The target was a DUF1579 domain-containing protein from a Pseudomonadota bacterium. Its site combined β-strands and neighboring loops, with many aromatic and aliphatic side chains and a few charged ones.

Target sequence: MGLSATCWATSNLPNTFSGLAGRWSGHGIVKPGSGPAESFKCVVTYIPQGSPTRLQQNLRCSSANYKLDARTHLELRGDRVVGRWQDNIYTGLNGTVSGVVKDGGFDVVLTGQFFQARMIIAGSRCEQLVKVTPARADYIREVSASLKKC

Starting 71-residue minibinder: NLNIKNILLGLSPKELRVFVKIQKEKEKGELSEEEKEEVFKEAQENVKDYSPAFKKYAKKFFKSIGYELKD

Here is the predicted structure of the unmutated complex.
Amino acid sequence: MGLSATCWATSNLPNTFSGLAGRWSGHGIVKPGSGPAESFKCVVTYIPQGSPTRLQQNLRCSSANYKLDARTHLELRGDRVVGRWQDNIYTGLNGTVSGVVKDGGFDVVLTGQFFQARMIIAGSRCEQLVKVTPARADYIREVSASLKKC
Amino acid sequence: NLNIKNILLGLSPKELRVFVKIQKEKEKGELSEEEKEEVFKEAQENVKDYSPAFKKYAKKFFKSIGYELKD
């Protein structure tokens, strides 16, 4: 008869970045405030920074008319995530990350000089779903992506 | 010319055009006096459409090069 033990397995999210390390790639959608949605191609690389609670994220996504190209340094403090992001294109464009570890990923607010958004990452060992919802929807309403590592 | 928009900027097309020129001036000092006046006139024509954050950014820059942006 069936197996039952794995259905009760703890769903506790690890309070470390260890499962994120590596190169994730995939596709998504950018929905501008006006105009057509565009296909978004993404590569995200997570690089451990000498401890299980420190991580660098390199994020690169593009479509015909839009791009994300940023480096973020993240630190876990318990179940909270803090960090700073830096745009790789415009040297004065940077900001903060703040939120919580959740659902195999993060639920955070990104804040920059002209930009604020909620970013939710949920996933498993080999798959992540990313959703970014900017506070100012007249420019970009939403970015979403499905990423795989394995 | 590519019209690639940086999502992390969060800028409208009108804001982005001015932002790019300001950034090139800050990094390389490459705008002529005529180009500075042209960028200022563009900003002045569109300032009512700028977000509060971009207005503050633009006002600070233009003041640093001798122009007063009025909204």

All structures and binding outcomes described here were computed predictions, and none was measured experimentally.

In the starting model, the binder's N-terminal loop formed backbone hydrogen bonds with target Asn65 and Lys67, while its first and third helices met target Tyr90 and Phe114. Each design introduced replacements into the incumbent, the best binder up to that point.

## Design 1: p.Phe54His

Binder Phe54, in the third helix, rested against target Phe114. Its replacement with histidine was computed to be unfavorable, and the starting design remained the incumbent. The model could no longer place the binder reliably. A smaller, more polar ring was probably a poorer partner for the target's phenyl group.

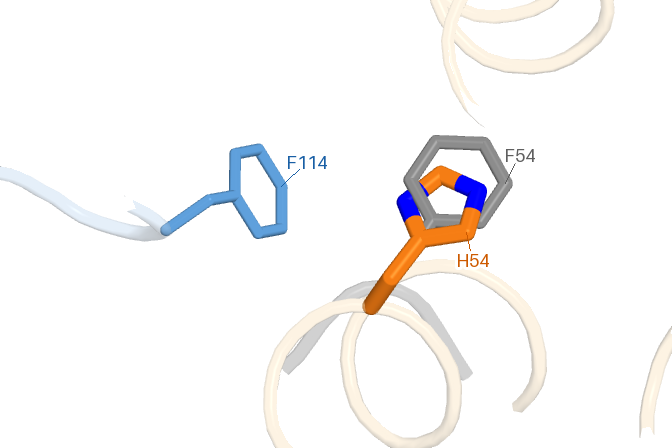
The p.Phe54His replacement beside target Phe114, with the old side chain in gray, the new one in orange and the target in blue. Only one of the repeated predictions is pictured each time, with dashes for its possible hydrogen bonds; the description keeps to bonds found in a majority of the models.

## Design 2: p.Ile4Val + p.Phe19Trp

Binder Ile4 lay in the loop against target Tyr66 and Lys67, and binder Phe19, in the first helix, touched target Tyr90 and Phe114. The pair of replacements was computed to be favorable and was carried forward. Val4 kept its partners and added target Asn65. Trp19 retained only target Tyr90, which binder Leu9 no longer reached. The broader indole ring may have suited that tyrosine, but neither replacement was tested alone.

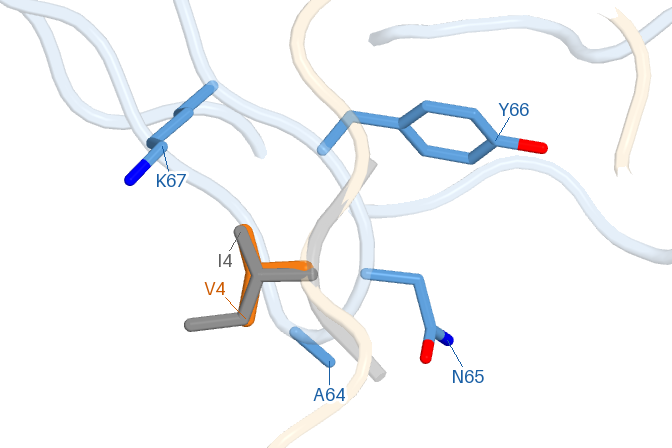
The p.Ile4Val replacement with target Ala64, Asn65, Tyr66 and Lys67.

## Design 3: p.Asn6Arg + p.Leu11Ala

In the binder's loop, Asn6 hydrogen-bonded to target Asp87 and touched target Tyr90, while Leu11 met target Phe114. Replacing both was computed to be strongly unfavorable, and no dependable pose emerged. Arginine may have been too long for the polar contact, or alanine too short to cover the aromatic ring; the effects could not be separated.

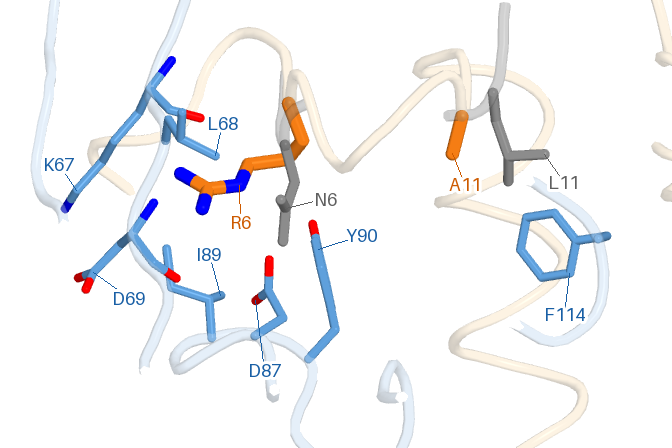
The p.Asn6Arg + p.Leu11Ala replacements near target Asp87, Tyr90 and Phe114.

## Design 4: p.Leu11Gly

Glycine replaced binder Leu11, removing the side chain that contacted target Phe114. This single change was computed to be strongly unfavorable, so leucine stayed. The binder's placement was again uncertain, suggesting that Leu11 anchored the loop through hydrophobic contact, although added backbone flexibility could also have contributed.

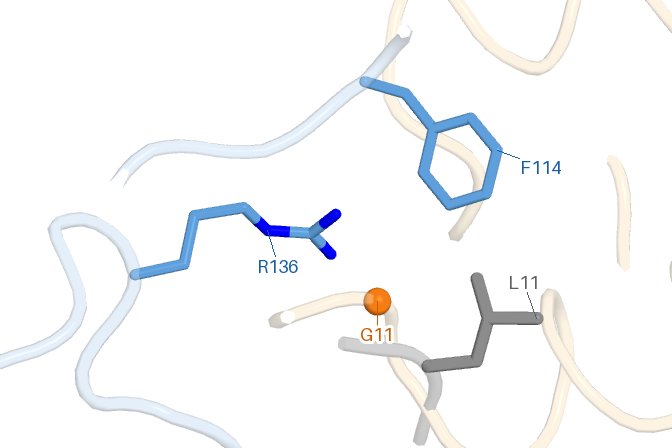
The p.Leu11Gly replacement with target Phe114 and Arg136.

## Design 5: p.Gly10Thr

Binder Gly10, in the loop, only grazed target Phe114, Phe115 and Tyr139. Threonine here was computed to be unfavorable and was not kept. It hydrogen-bonded to the backbone of target Phe114 and leaned on target Tyr139. Other contacts formed nearby, but binder Asn6 lost target Tyr90 and binder Ile7 lost target Leu68. Accommodating a β-branched residue may have disturbed the rest of the loop.

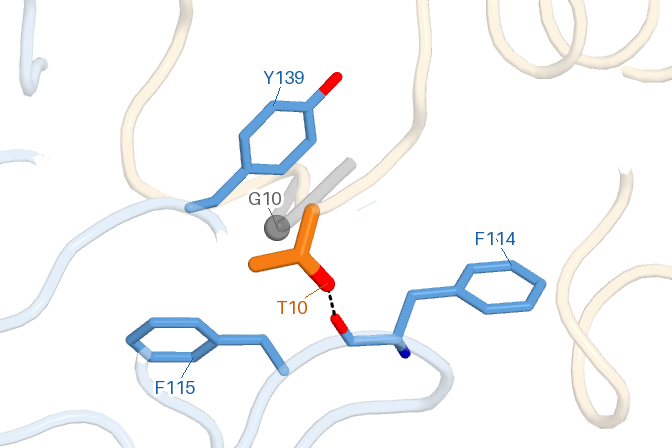
The p.Gly10Thr replacement among target Phe114, Phe115 and Tyr139.

## Design 6: p.Tyr57Phe

This replacement removed the hydroxyl from binder Tyr57, a third-helix residue lying against target Phe114. The computed effect was about neutral, and the incumbent stood. Phe57 made the same contact, which suggested that the ring mattered more than its hydroxyl.

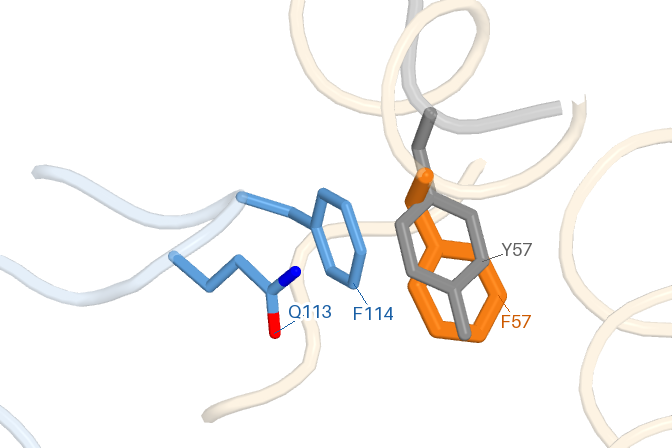
The p.Tyr57Phe replacement with target Gln113 and Phe114.

## Design 7: p.Asn6Asp

Aspartate replaced binder Asn6, the hydrogen-bond partner of target Asp87 and a neighbor of target Tyr90. The result was computed to be unfavorable. Both interactions disappeared, and Asp6 sat close to the like-charged target Asp87. The binder gained contacts around target Tyr90 but lost others at target Phe40 and Phe115. Because the two side chains are similar in size, repulsion and the loss of a hydrogen-bond donor were the likely causes.

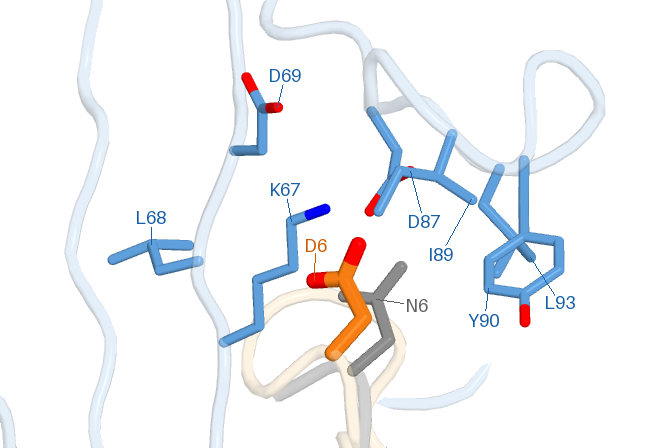
The p.Asn6Asp replacement near target Asp69, Asp87 and Tyr90.

## Design 8: p.Asn6Asp + p.Ile7Ser

The same aspartate was combined with serine in place of binder Ile7, which nestled among target Phe40, Tyr66, Lys67 and Leu68. This design was also computed to be unfavorable. The pose shifted: Asp6 took over binder Lys5's backbone bonds to target Asn65 and Lys67, Ser7 hydrogen-bonded to target Asp87, and binder Leu8 moved onto target Phe40 and Tyr66. The loop had apparently slipped by one residue, perhaps to restore a polar partner for the acid and a nonpolar one for the rings.

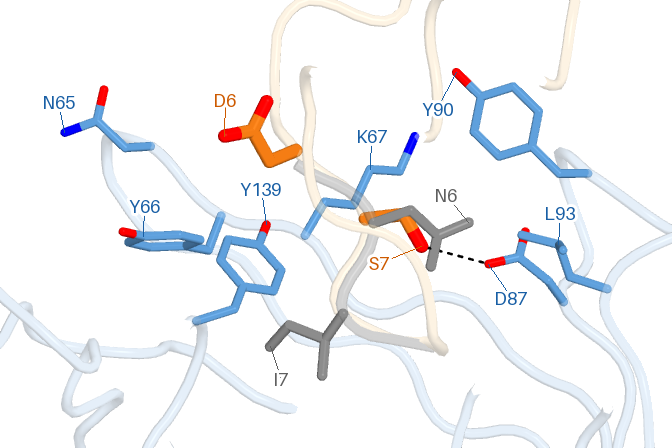
The p.Asn6Asp + p.Ile7Ser replacements with target Asn65, Lys67, Asp87 and Tyr90.

## Design 9: p.Leu9Gly

Binder Leu9, a loop residue touching target Leu93, was reduced to glycine. The replacement was computed to be strongly favorable, and this design became the incumbent. Gly9 itself made only glancing contact. However, binder Leu8 exchanged target Phe115 for target Ala70 and Asp87, and binder Leu11 reached target Leu93. Less bulk, or greater backbone freedom, probably let these neighbors settle more closely onto the site.

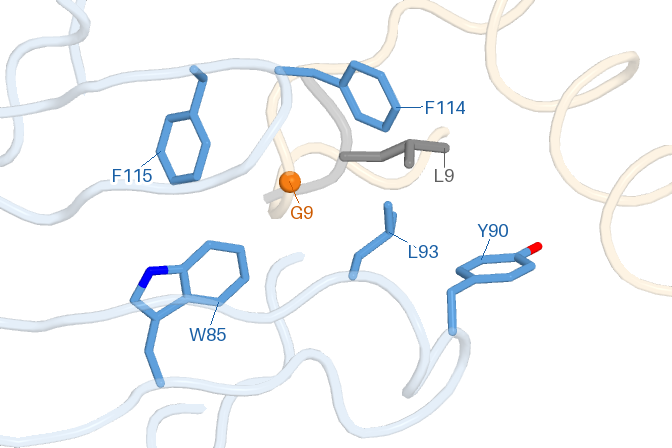
The p.Leu9Gly replacement among target Trp85, Tyr90, Leu93, Phe114 and Phe115.

## Design 10: p.Asn3Leu + p.Lys5Met

Binder Asn3 scarcely reached target Asn65, whereas binder Lys5 touched target Tyr66 and paired with the backbone of target Asn65 and Lys67. Together, the two hydrophobic replacements were computed to be strongly unfavorable. Leu3 remained peripheral, Met5 lost the backbone bond to target Asn65, and binder Leu8 gave up its recently gained contacts. Weaker backbone pairing may have outweighed new packing elsewhere, though neither replacement could be singled out.

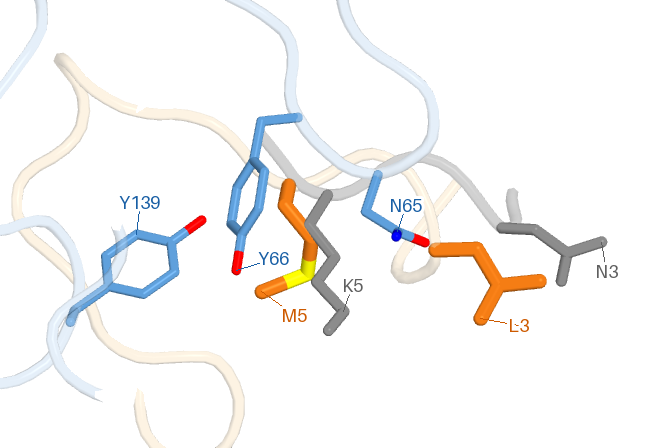
The p.Asn3Leu + p.Lys5Met replacements with target Asn65, Tyr66 and Tyr139.

## Design 11: p.Ile7Leu + p.Ala53Lys

Binder Ile7 contacted target Phe40, Tyr66, Lys67, Leu68 and Ile140, and binder Ala53, in the third helix, met target Phe114. The combination was computed to be strongly unfavorable. Leu7 kept its backbone bond but traded packing against target Tyr66 and Lys67 for target Val143, while Lys53 still touched target Phe114. Altered branching in the hydrophobic patch, a long charged residue beside the ring, or both could have been responsible.

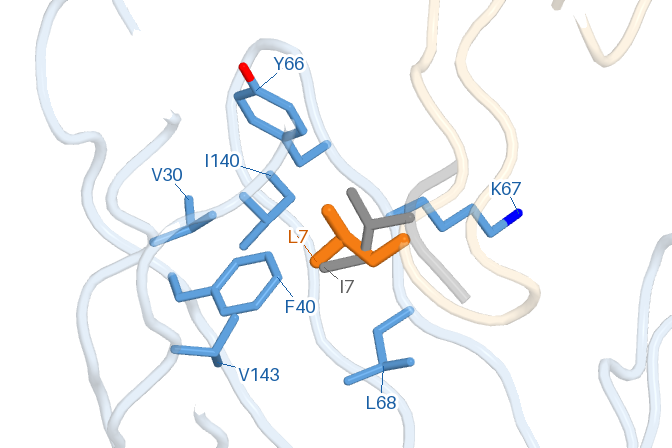
The p.Ile7Leu replacement among target Phe40, Tyr66, Leu68, Ile140 and Val143.

## Design 12: p.Ser12Asp

Binder Ser12 lay against target Tyr139, just before the binder's first helix. Aspartate was computed to be favorable and joined the incumbent. Asp12 touched the same tyrosine, so the contacts did not explain the gain. Aspartate often stabilizes the N-terminal end of a helix and may have done so here.

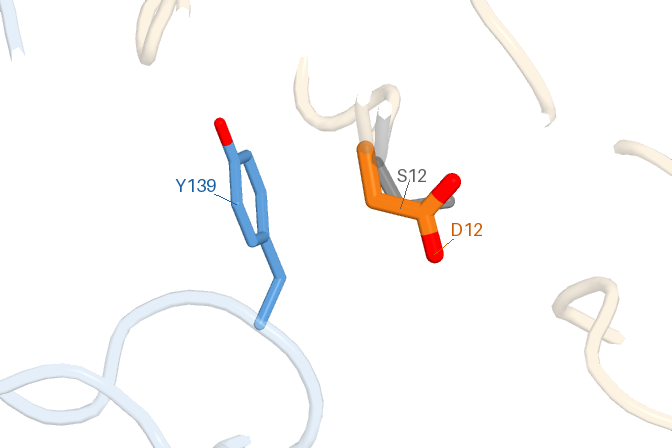
The p.Ser12Asp replacement beside target Tyr139.

## Design 13: p.Asn6His

Binder Asn6 hydrogen-bonded to target Asp87, touched target Tyr90 and made a backbone hydrogen bond to target Tyr139. Histidine in its place was computed to be unfavorable. His6 preserved these interactions and added packing against target Asp87 and Ile89, while binder Leu8 regained target Phe115. No lost contact accounted for the result, although the ring may have fitted less comfortably than the compact amide.

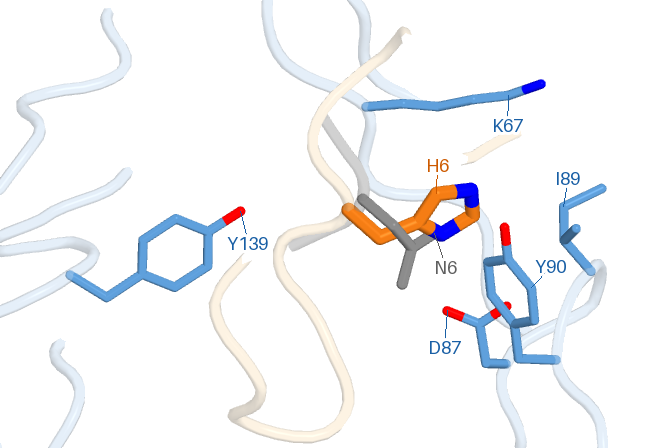
The p.Asn6His replacement with target Asp87, Ile89, Tyr90 and Tyr139.

## Design 14: p.Asn6His + p.Leu8Gly

That histidine was paired with glycine in place of binder Leu8, which contacted target Leu68, Ala70, Trp85 and Asp87. The pair was computed to be roughly neutral, leaving the incumbent unchanged. His6 made the same contacts as before, and Gly8 merely brushed target Asp87 and Leu93. Removing the leucine thus appeared to offset the cost of histidine, possibly by relieving crowding around target Asp87.

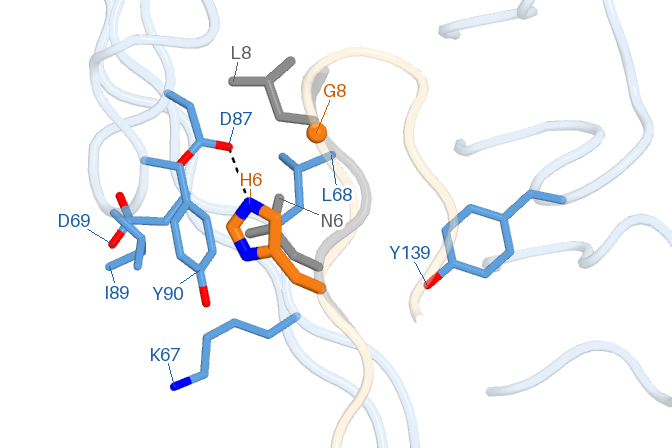
The p.Asn6His + p.Leu8Gly replacements near target Leu68, Asp87, Ile89 and Tyr90.

## Design 15: p.Asn6Trp

Tryptophan replaced binder Asn6 beside target Asp87 and Tyr90. It was computed to be unfavorable, and asparagine was retained. Trp6 spread across target Lys67, Asp69, Asp87, Ile89 and Tyr90 but made no hydrogen bond to target Asp87. Broader coverage probably could not compensate for covering charged groups with a largely nonpolar ring.

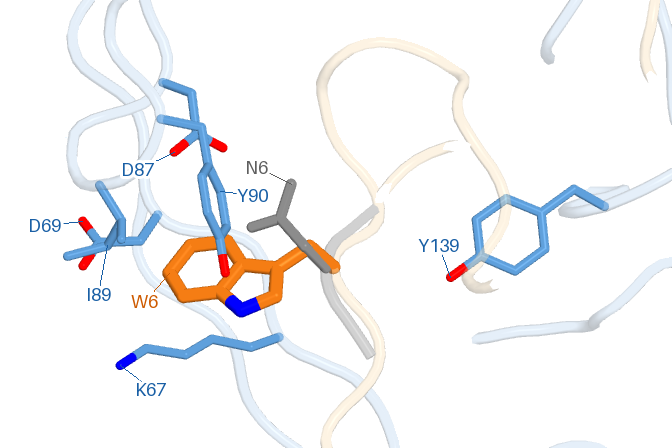
The p.Asn6Trp replacement with target Lys67, Asp69, Asp87, Ile89 and Tyr90.

## Design 16: p.Pro13Lys

Binder Pro13 began the first helix and rested on target Tyr139. Its replacement with lysine was computed to be strongly unfavorable. Lys13 found no stable partner, and binder Pro52 lost contact with target Arg136. Proline likely supplied both a compact surface for the tyrosine and a rigid start to the helix.

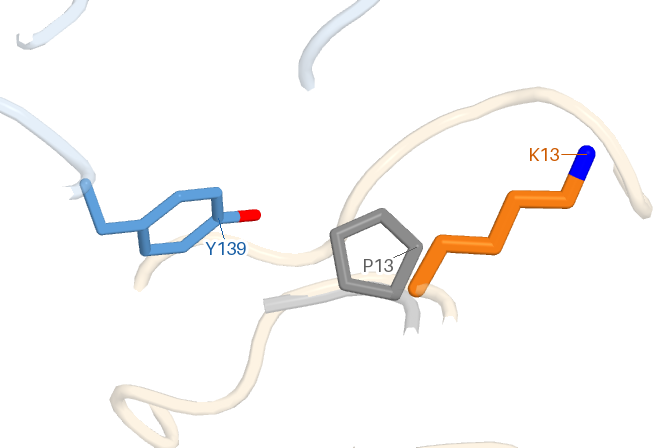
The p.Pro13Lys replacement beside target Tyr139.

## Design 17: p.Asn3Ser + p.Gly9Leu

Binder Asn3 lightly touched target Asn65, and binder Gly9 skimmed target Trp85, Leu93, Phe114 and Phe115. The two replacements were computed to be strongly unfavorable. Ser3 stayed marginal, while Leu9 met target Tyr90 and Leu93, and binder Leu8 and Leu11 lost the contacts gained in Design 9. This reversal pointed to the restored leucine, although a contribution from serine was not excluded.

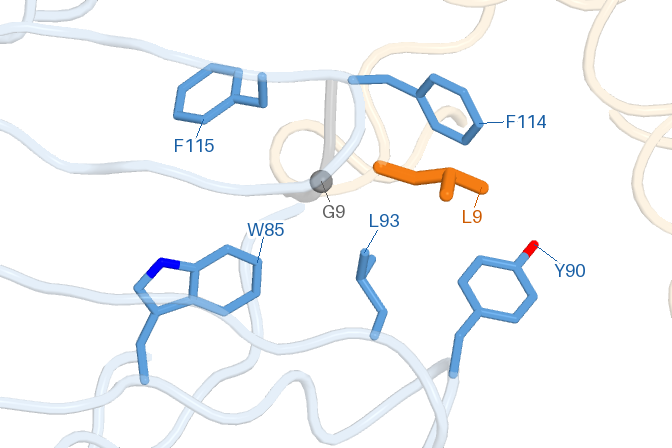
The p.Gly9Leu replacement among target Trp85, Tyr90, Leu93, Phe114 and Phe115.

## Final design and target preferences

Design 12 was the best overall, carrying p.Ile4Val + p.Leu9Gly + p.Ser12Asp + p.Phe19Trp. It was computed to be strongly favorable relative to the start, with a confidently predicted interface.

Final sequence: NLNVKNILGGLDPKELRVWVKIQKEKEKGELSEEEKEEVFKEAQENVKDYSPAFKKYAKKFFKSIGYELKD

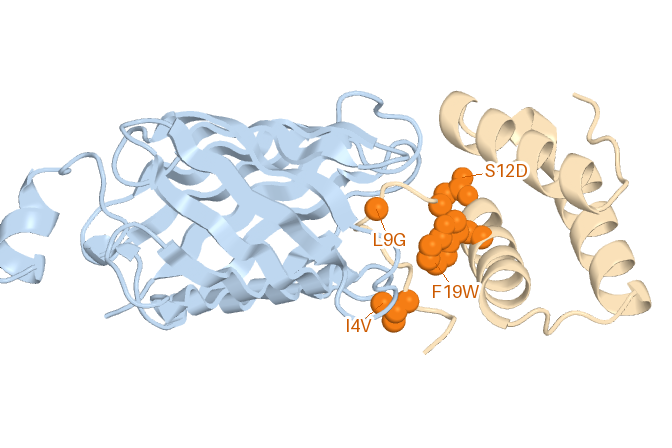
The final complex, with the target in pale blue, the binder in pale orange and side chains differing from the start as orange spheres.

The predictions favored a binder loop paired through the backbone of Lys5 and Ile7 with target Asn65 and Lys67. Along it, they favored a compact, neutral hydrogen-bond donor, Asn6, at target Asp87, and hydrophobic Ile7 against target Phe40 and Leu68. Glycine was preferred at binder positions 9 and 10, followed by Leu11 against target Leu93 and Phe114, then Asp12 and Pro13 at target Tyr139. Aromatic helix residues completed the modelled interface: Trp19, introduced only alongside Val4, met target Tyr90, while Phe54 and either tyrosine or phenylalanine at position 57 met target Phe114.

The predictions disfavored an acid or, on its own, a larger ring at binder position 6, as well as leucine at 9, threonine at 10, glycine at 11, lysine at 13 and histidine at 54. Extra contacts alone did not ensure better predicted binding, and the largest gain came from removing a side chain.